Fitting a nanobody to a helix-turn-helix regulator

A protein surface that mixes oily side chains with charged ones poses a chemical problem. Covering the oily parts releases water favorably, but covering a charge is costly unless it finds a new partner. The target here, a helix-turn-helix transcriptional regulator from Bacteroides (possibly one domain of it), offers such a surface to a nanobody. All structures and binding effects described here are inferred by computation, not observed in experiments.

Target sequence: MDWNFISTVKRHVENNIDNQSFNVETLCSLMGMSRTSFYNKLKSLTDQAPADYIRLIRLEYAIRLLKEGEHNITEISEMTGFNDARYFRQVFKKHFNVSPSQYGKKIREHR

Starting nanobody: QVQLVESGGGLVQPGRSLRLSCAASGYTFDDKPAAWYRQAPGKQRELVASIISLVLTKYADSVKGRFTISRDNGKNTVYLQMNSLKPEDTAVYYCNVEGGKYWGQGTQVTVSS

Modelled complex:
């Protein structure tokens, strides 16, 4: 598995984590790849379309912020480039089957 | 320097479970990618499961729903929980990090009546 490619994608997204205008087109440009080539390679490595993968990286970053416990949900949604807290909660719950608040509570209970 | 040690293999009957462990020294898993591969005699090594990130795992189709990869950063260990084992799962299982740079010695899993 080409972990160098995966880590490079992650680095580009994280360097732009709070930029709400960051999209697949910008990411392809940073990778120096056509949209088709990028899609095919990312899909084969991760089973994810590029837009979905960007969203997953944002969710991962949000988990790290929830673990710190220093920010409320609205702040975390803004810091991770989601458009609003309601959308963030919906996306988060869809992927983890719990709300961001419930997830944060579980992390703190395992301290 | 970097050492990966797999354990937890053995001989089990079909339908039983095993949990494999991969303990690392000289390397810290943290949120880094990690994977389990397996190789049966006369076959190519194949990906079984990988942790791509904190939020994304990937499984071979043949093990989906039966195997679960997980990580315990407090113990610097990656696990493979293998449920509902089948004879086809018989192989040496290897832990891998750094995109194939570091491999363990492997642990034998044999599923046989």
């Amino acid at each position: 598995m080409d972990w160098n490619f995966i880590s490079t994608v992650k680095r580009h997204v994280e360097n732009n984590i709070d930029n709400q205008s960051f999209n697949v087109e910008t990411l392809c440009s940073l990778m120096g790849m056509s949209r088709t080539s990028f899609y095919n390679k990312l899909k084969s490595l991760t089973d994810q379309a590029p837009a979905d993968y960007i969203r997953l990286i944002r969710l991962e970053y949000a988990i790290r912020l929830l673990k710190e416990g220093e920010h409320n949900i609205t702040e975390i949604s803004e810091m991770t480039g989601f458009n609003d807290a309601r959308y963030f909660r919906q996306v988060f719950k869809k992927h983890f089957n719990v709300s961001p608040s419930q997830y944060g509570k579980k992390i703190r209970e395992h301290r | 320097q970097v050492q990966l040690v797999e354990s937890g293999g053995g001989l089990v009957q079909p339908g039983r479970s095993l949990r494999l462990s991969c303990a690392a020294s000289g390397y810290t898993f943290d949120d880094k990618p990690a994977a389990w591969y397996r190789q049966a005699p006369g076959k190519q090594r194949e990906l079984v499961a990988s942790i791509i990130s904190l939020v994304l795992t990937k499984y071979a189709d043949s093990v989906k729903g039966r195997f679960t990869i997980s990580r315990d950063n407090g113990k610097n260990t990656v696990y493979l929980q293998m449920n509902s084992l089948k004879p086809e799962d018989t192989a040496v299982y290897y832990c891998n990090v750094e995109g194939g740079k570091y491999w363990g010695q492997g642990t034998q899993v044999t599923v046989s009546s």

Numbering runs sequentially along each chain, without an antibody scheme, and residues belong to the binder unless assigned to the target. Initially the CDR2 loop makes most of the contacts, reaching from target W3 and T46 across to target E60 and F96. Each variant is built on the best design so far, the incumbent, and its substitutions carry forward only if it takes that place.

With V55L and L56I, the nanobody is expected to be a stronger binder, and this variant becomes the incumbent. V55 touches target L56, E60 and F96. The longer leucine also reaches target L59 and I63 and forms a backbone hydrogen bond to target E60. I56 retains target Q48, Y53 and L56 but lets go of target T46. Nearby, S53 gains a hydrogen bond to target E60. Fuller coverage of the hydrophobic patch plausibly explains the gain.

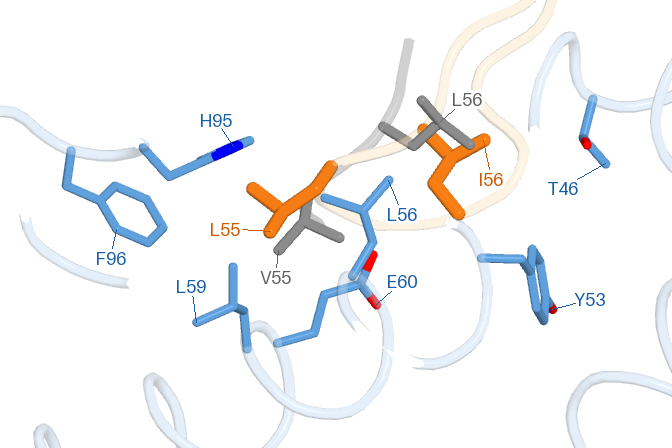
V55L and L56I near target Y53, L59 and F96, with old side chains gray, new ones orange and target residues blue. Here and below, any dashes link polar atoms that lie close in one sampled model; a bond that most other predictions lack is treated as absent in the text.

Combining I52K, L54S and L55I scores far below the incumbent. No reliable binding arrangement emerges, so only the old contacts offer clues. Lysine brings a charge to where I52 meets target M1, I6 and T46, serine removes carbon that covers target I63, and isoleucine alters the shape at 55.

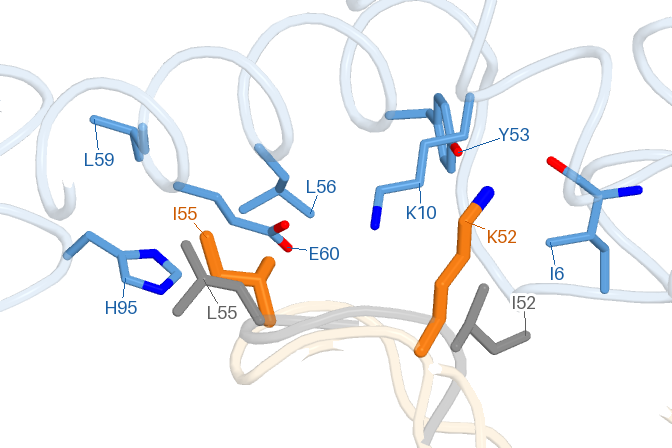
L55I and I52K, with target I6, K10, L56 and L59.

The variant with S50L, L54N and K58F scores about level with the incumbent and is set aside. L50 adds contact with target W3, while N54 keeps the backbone bond to target E60 but loses target I63. F58 lies against target L45 and T46, giving up a salt bridge to target D47. Gains and losses may cancel.

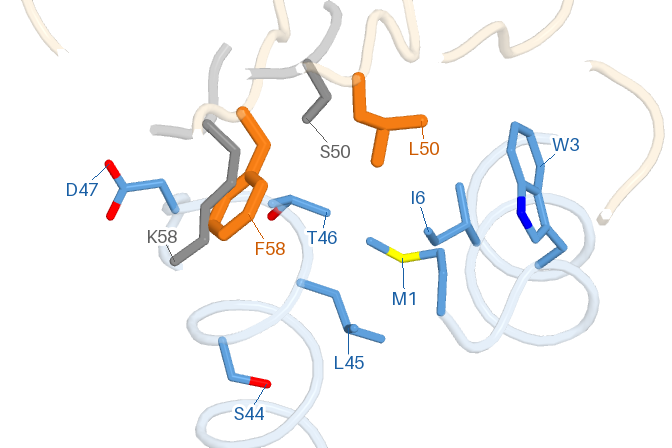
K58F and S50L, with target W3, L45, T46 and D47.

D31L in CDR1, with T57M, leaves predicted binding essentially unchanged, and neither is kept. Position 31 trades a salt bridge with target R64 for a backbone hydrogen bond to target K10. Residue 57 only grazes the target in either form.

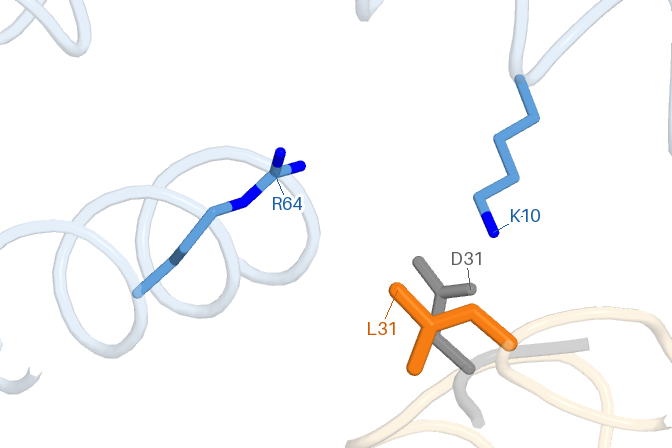
D31L, with target K10 and R64.

D30E in CDR1 and G100D in CDR3 are favored by the calculation, and both carry forward. Neither new acid touches the target consistently. Framework residue Y37 gains a hydrogen bond to the backbone of target M1, but contacts at the substituted sites do not explain the improvement.

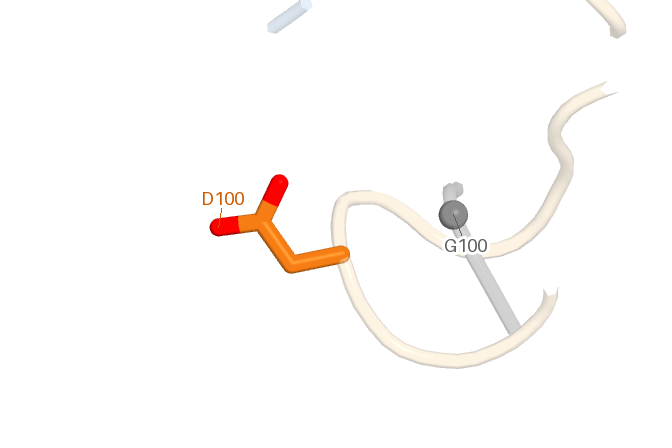
G100D, with no target residue close enough to draw.

A34V, I52L and K58I together score above the incumbent and replace it. L52 rests on target W3 and T46, where isoleucine meets target M1, I6 and T46. I58 sits against target L45 and T46, surrendering lysine's salt bridge to target D47 and hydrogen bond to target S44. V34 makes no lasting contact, while Y37 gains a hydrogen bond to target W3. Better engagement of that tryptophan may outweigh the lost polar contacts.

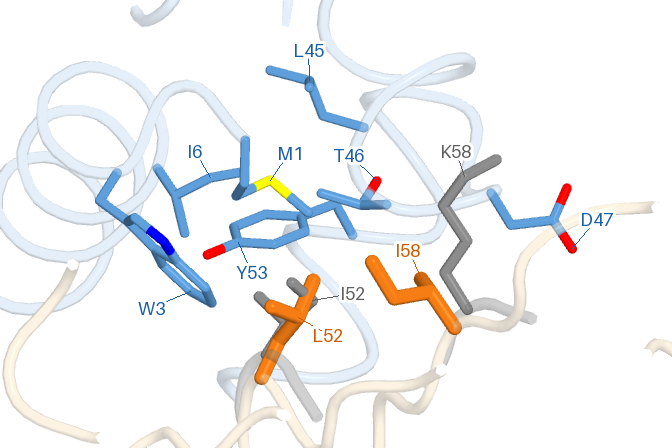
K58I and I52L, with target W3, L45, T46 and D47.

L52T with S53H is expected to give a much weaker binder. Its placement is uncertain. Threonine offers less nonpolar surface for target W3, and histidine may not fit where serine bonds to target E60.

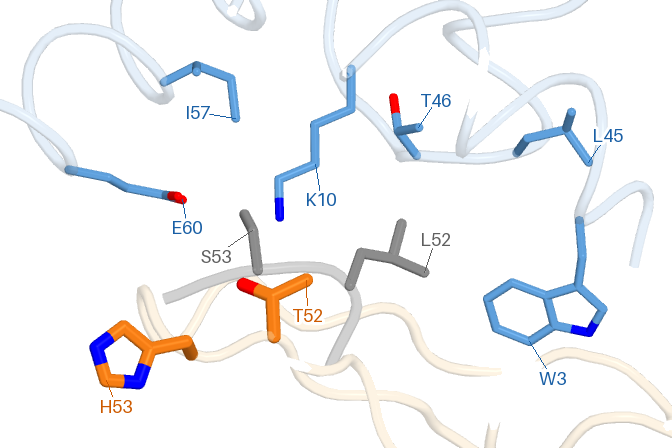
L52T and S53H, with target W3, T46 and E60.

The calculation strongly disfavors the combination of S50Y, I56L and I58T. Y50 gains contact with target M1 and a hydrogen bond to the backbone of target L45, and residue 56 keeps its partners. However, T58 only brushes target L45 and T46, and both L52 and Y37 lose target W3. Those losses seem to matter more than the new bond.

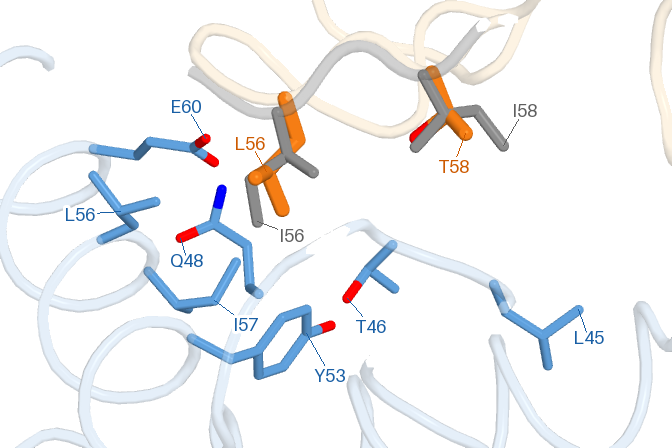
I56L and I58T, with target L45, T46, Q48 and Y53.

Pairing L52F with S53E scores far below the incumbent, and the complex cannot be modelled with confidence. Glutamate would put a negative charge beside target E60 in place of serine's hydrogen bond, while phenylalanine may crowd target W3.

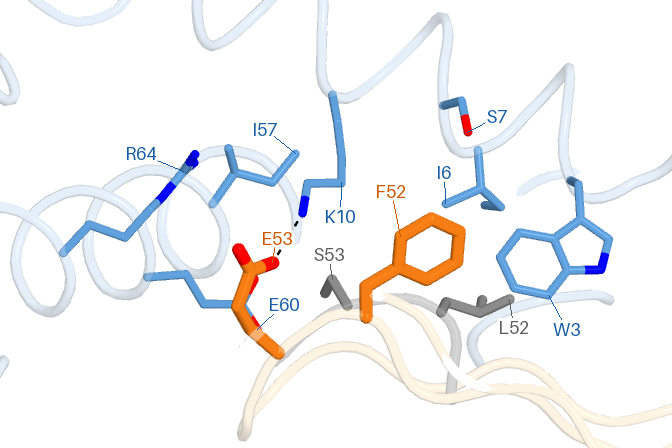
L52F and S53E, with target W3, I6 and E60.

A variant carrying L55E and N96R is expected to bind far more weakly. No dependable structure results. Glutamate would be costly to bury where leucine meets target L59, I63 and F96. N96 in CDR3 only skims target W3, and arginine's contribution is unclear.

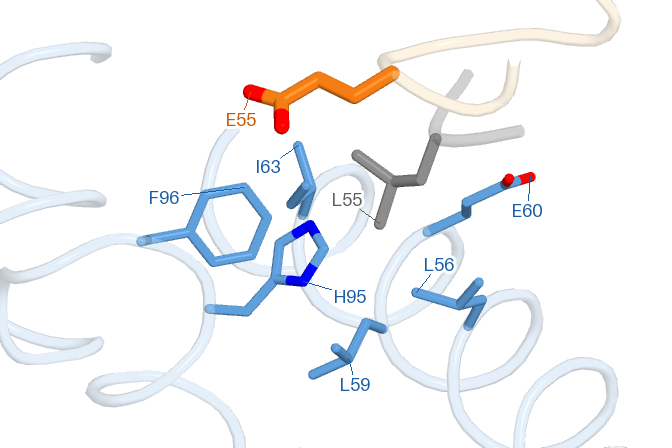
L55E, with target L59, E60, I63 and F96.

L54S and L55T are heavily disfavored as a pair, with no clear binding mode. Both original leucines touch target I63, and small hydroxyl side chains would probably leave much of that oily patch uncovered.

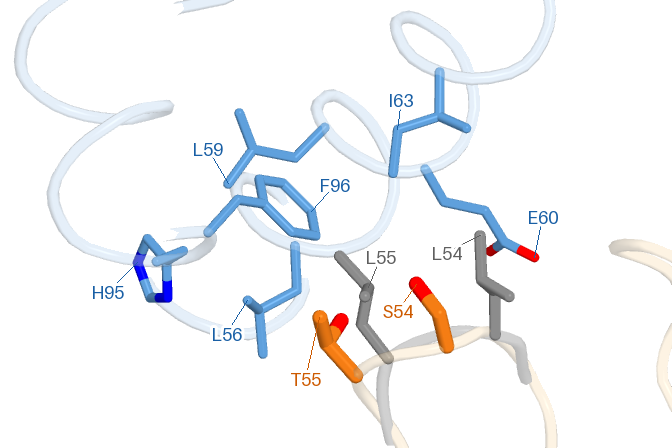
L55T and L54S, with target L59, I63 and F96.

Introducing L55K and I58W drops the design far below the incumbent and leaves its position unresolved. Although target E60 is close, the other neighbors of L55 are hydrophobic and probably suit lysine poorly. Tryptophan may also be too bulky beside target L45 and T46.

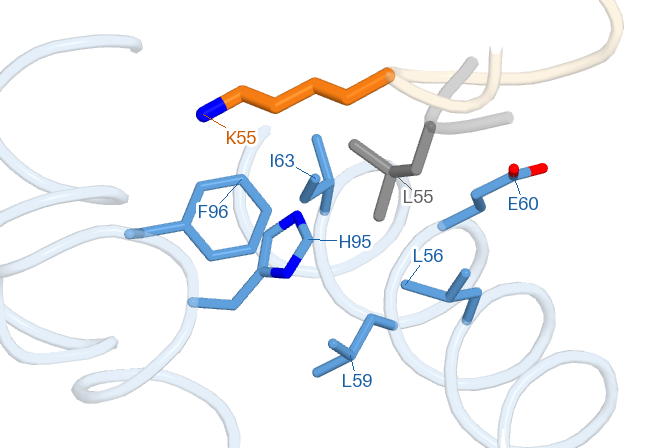
L55K, with target L56, E60 and F96.

With L54P, L55E and I58S, the nanobody is expected to be a much weaker binder. The modelled complex is unreliable, but each change has a possible cost. Proline constrains a backbone that bonds to target E60, glutamate brings charge to the hydrophobic patch, and serine offers little to target L45.

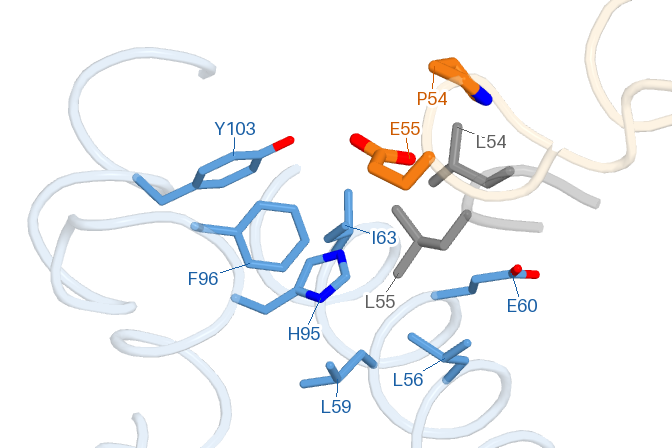
L55E and L54P, with target L59, E60 and I63.

L54T plus N96S scores far below the incumbent. T54 keeps the backbone bond to target E60 and adds another hydrogen bond to it, but loses target I63, while S96 loses a faint touch on target W3. The earlier N54 variant also loses target I63 yet holds level, so these contacts do not explain the size of the drop.

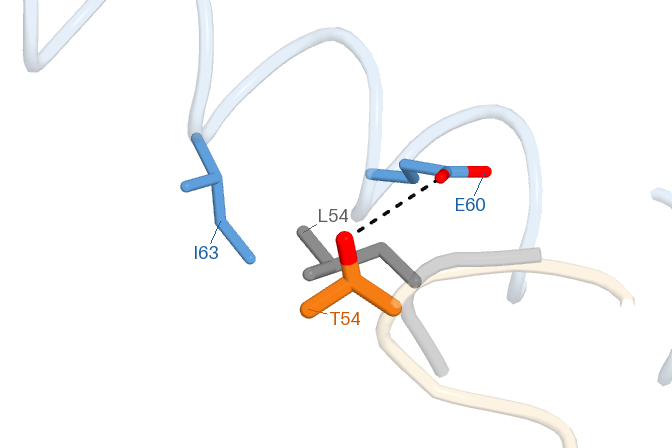
L54T, with target E60 and I63.

The set L52I, S53K and D100G is strongly disfavored, and no trustworthy arrangement is found. I52 and G100 both appear in earlier incumbents, which casts suspicion on lysine. Despite its complementary charge, it may be too long to replace serine against target E60, though its effect is not isolated.

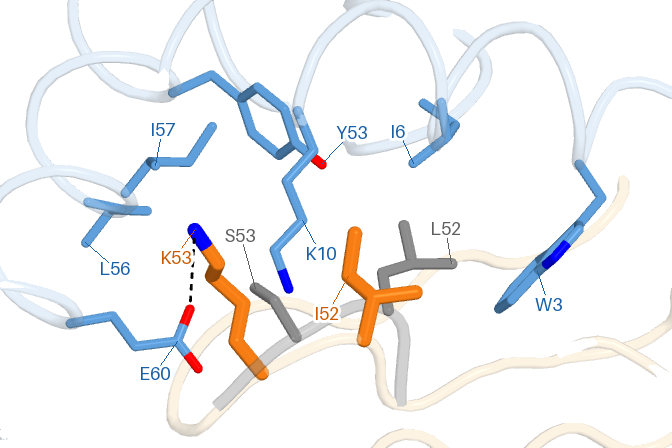
L52I and S53K, with target W3, I6 and E60.

For L52D with S53T, predicted binding is far weaker and the geometry is in doubt. Aspartate would set a charge against the ring of target W3. Threonine keeps a hydroxyl, but its extra methyl might disturb the bond to target E60.

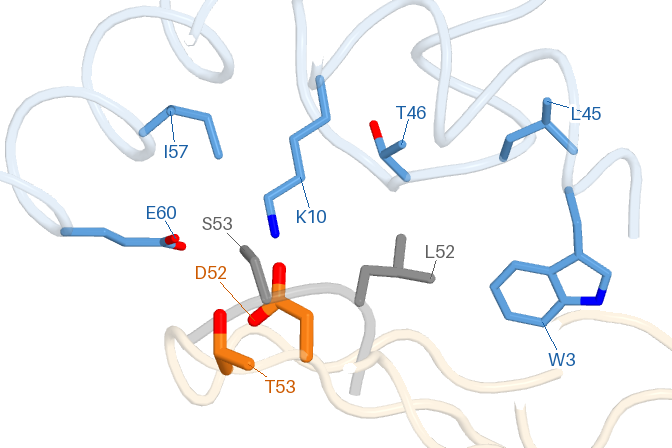
L52D and S53T, with target W3, T46 and E60.

E30D and L55V, both returns to starting residues, score below the incumbent. Residue 30 stays out of steady contact, while valine loses target L59 and I63 and the backbone bond to target E60. The hydrogen bonds from S53 and Y37 also disappear. This mirrors the first variant and suggests that leucine's reach matters.

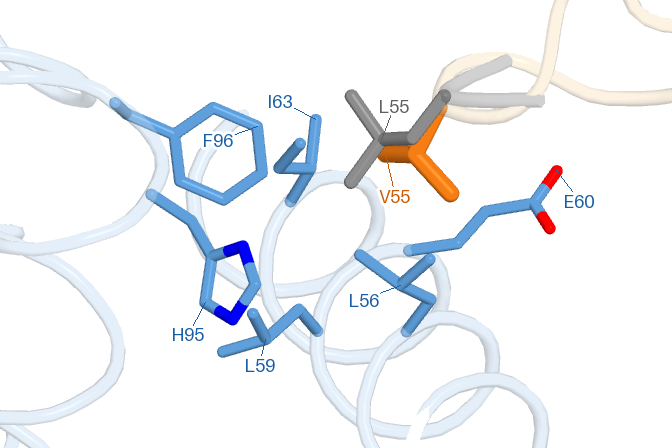
L55V, with target L59, E60, I63 and F96.

Together, L52I, G99E and D100G are expected to make a much weaker binder. I52 keeps target W3 but exchanges target T46 for target I6. E99 merely grazes target S7, and G100 has no stable partner. Elsewhere, E30 gains a salt bridge to target K67 and L47 meets target M1 and W3, so the contacts give no clear reason for the loss.

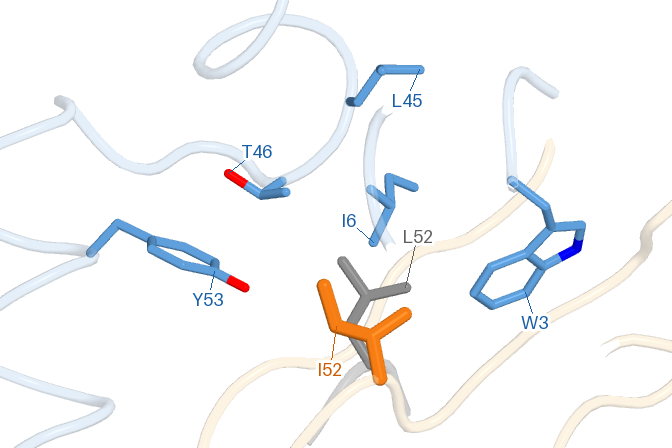
L52I, with target W3, I6 and T46.

A variant with S50W, L52H and G99F is sharply disfavored by the calculation and cannot be placed convincingly. All three positions lie near target W3, where three new rings may compete for room, and histidine is more polar than the leucine it replaces.

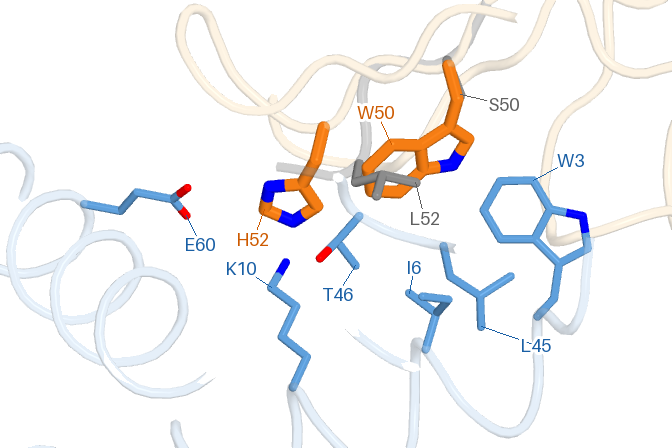
L52H and S50W, with target W3, L45 and T46.

The best design overall is the incumbent established by A34V, I52L and K58I, which also carries V55L, L56I, D30E and G100D. It scores far above the starting nanobody, and its interface is predicted with confidence.

Final sequence: QVQLVESGGGLVQPGRSLRLSCAASGYTFEDKPVAWYRQAPGKQRELVASILSLLITIYADSVKGRFTISRDNGKNTVYLQMNSLKPEDTAVYYCNVEGDKYWGQGTQVTVSS

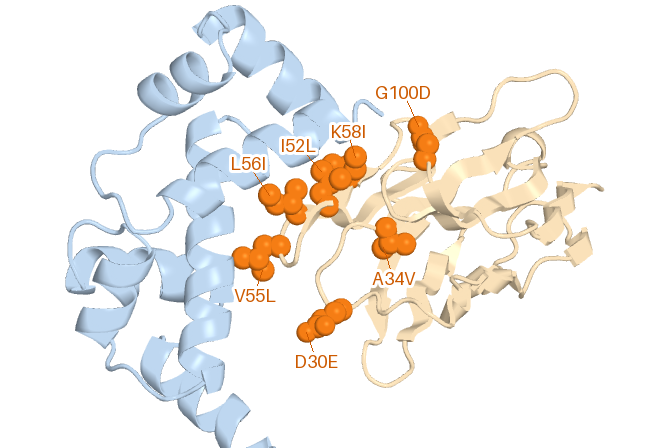
The final complex, with the target pale blue, the binder pale orange and side chains that differ from the start as orange spheres.

Because substitutions always come in groups here, preferences at single positions are inferences. The predictions favor a largely aliphatic CDR2, with L55 reaching into the patch of target L56, L59, I63 and F96, and L54 beside it. I56 covers target Q48 and Y53, L52 meets target W3 and T46, and I58 lies against target L45. Polar contacts complete the fit: a small S53 and the backbone at 54 and 55 bond to target E60, and Y37 bonds to target W3. D31 pairs with target R64, although that bridge appears dispensable.

The predictions argue against charged or small polar residues at 52 and 55, larger replacements for S53, and several bulky rings around target W3. They favor a binder that covers the oily surface with side chains of the right length and shape while giving target E60 its hydrogen bonds.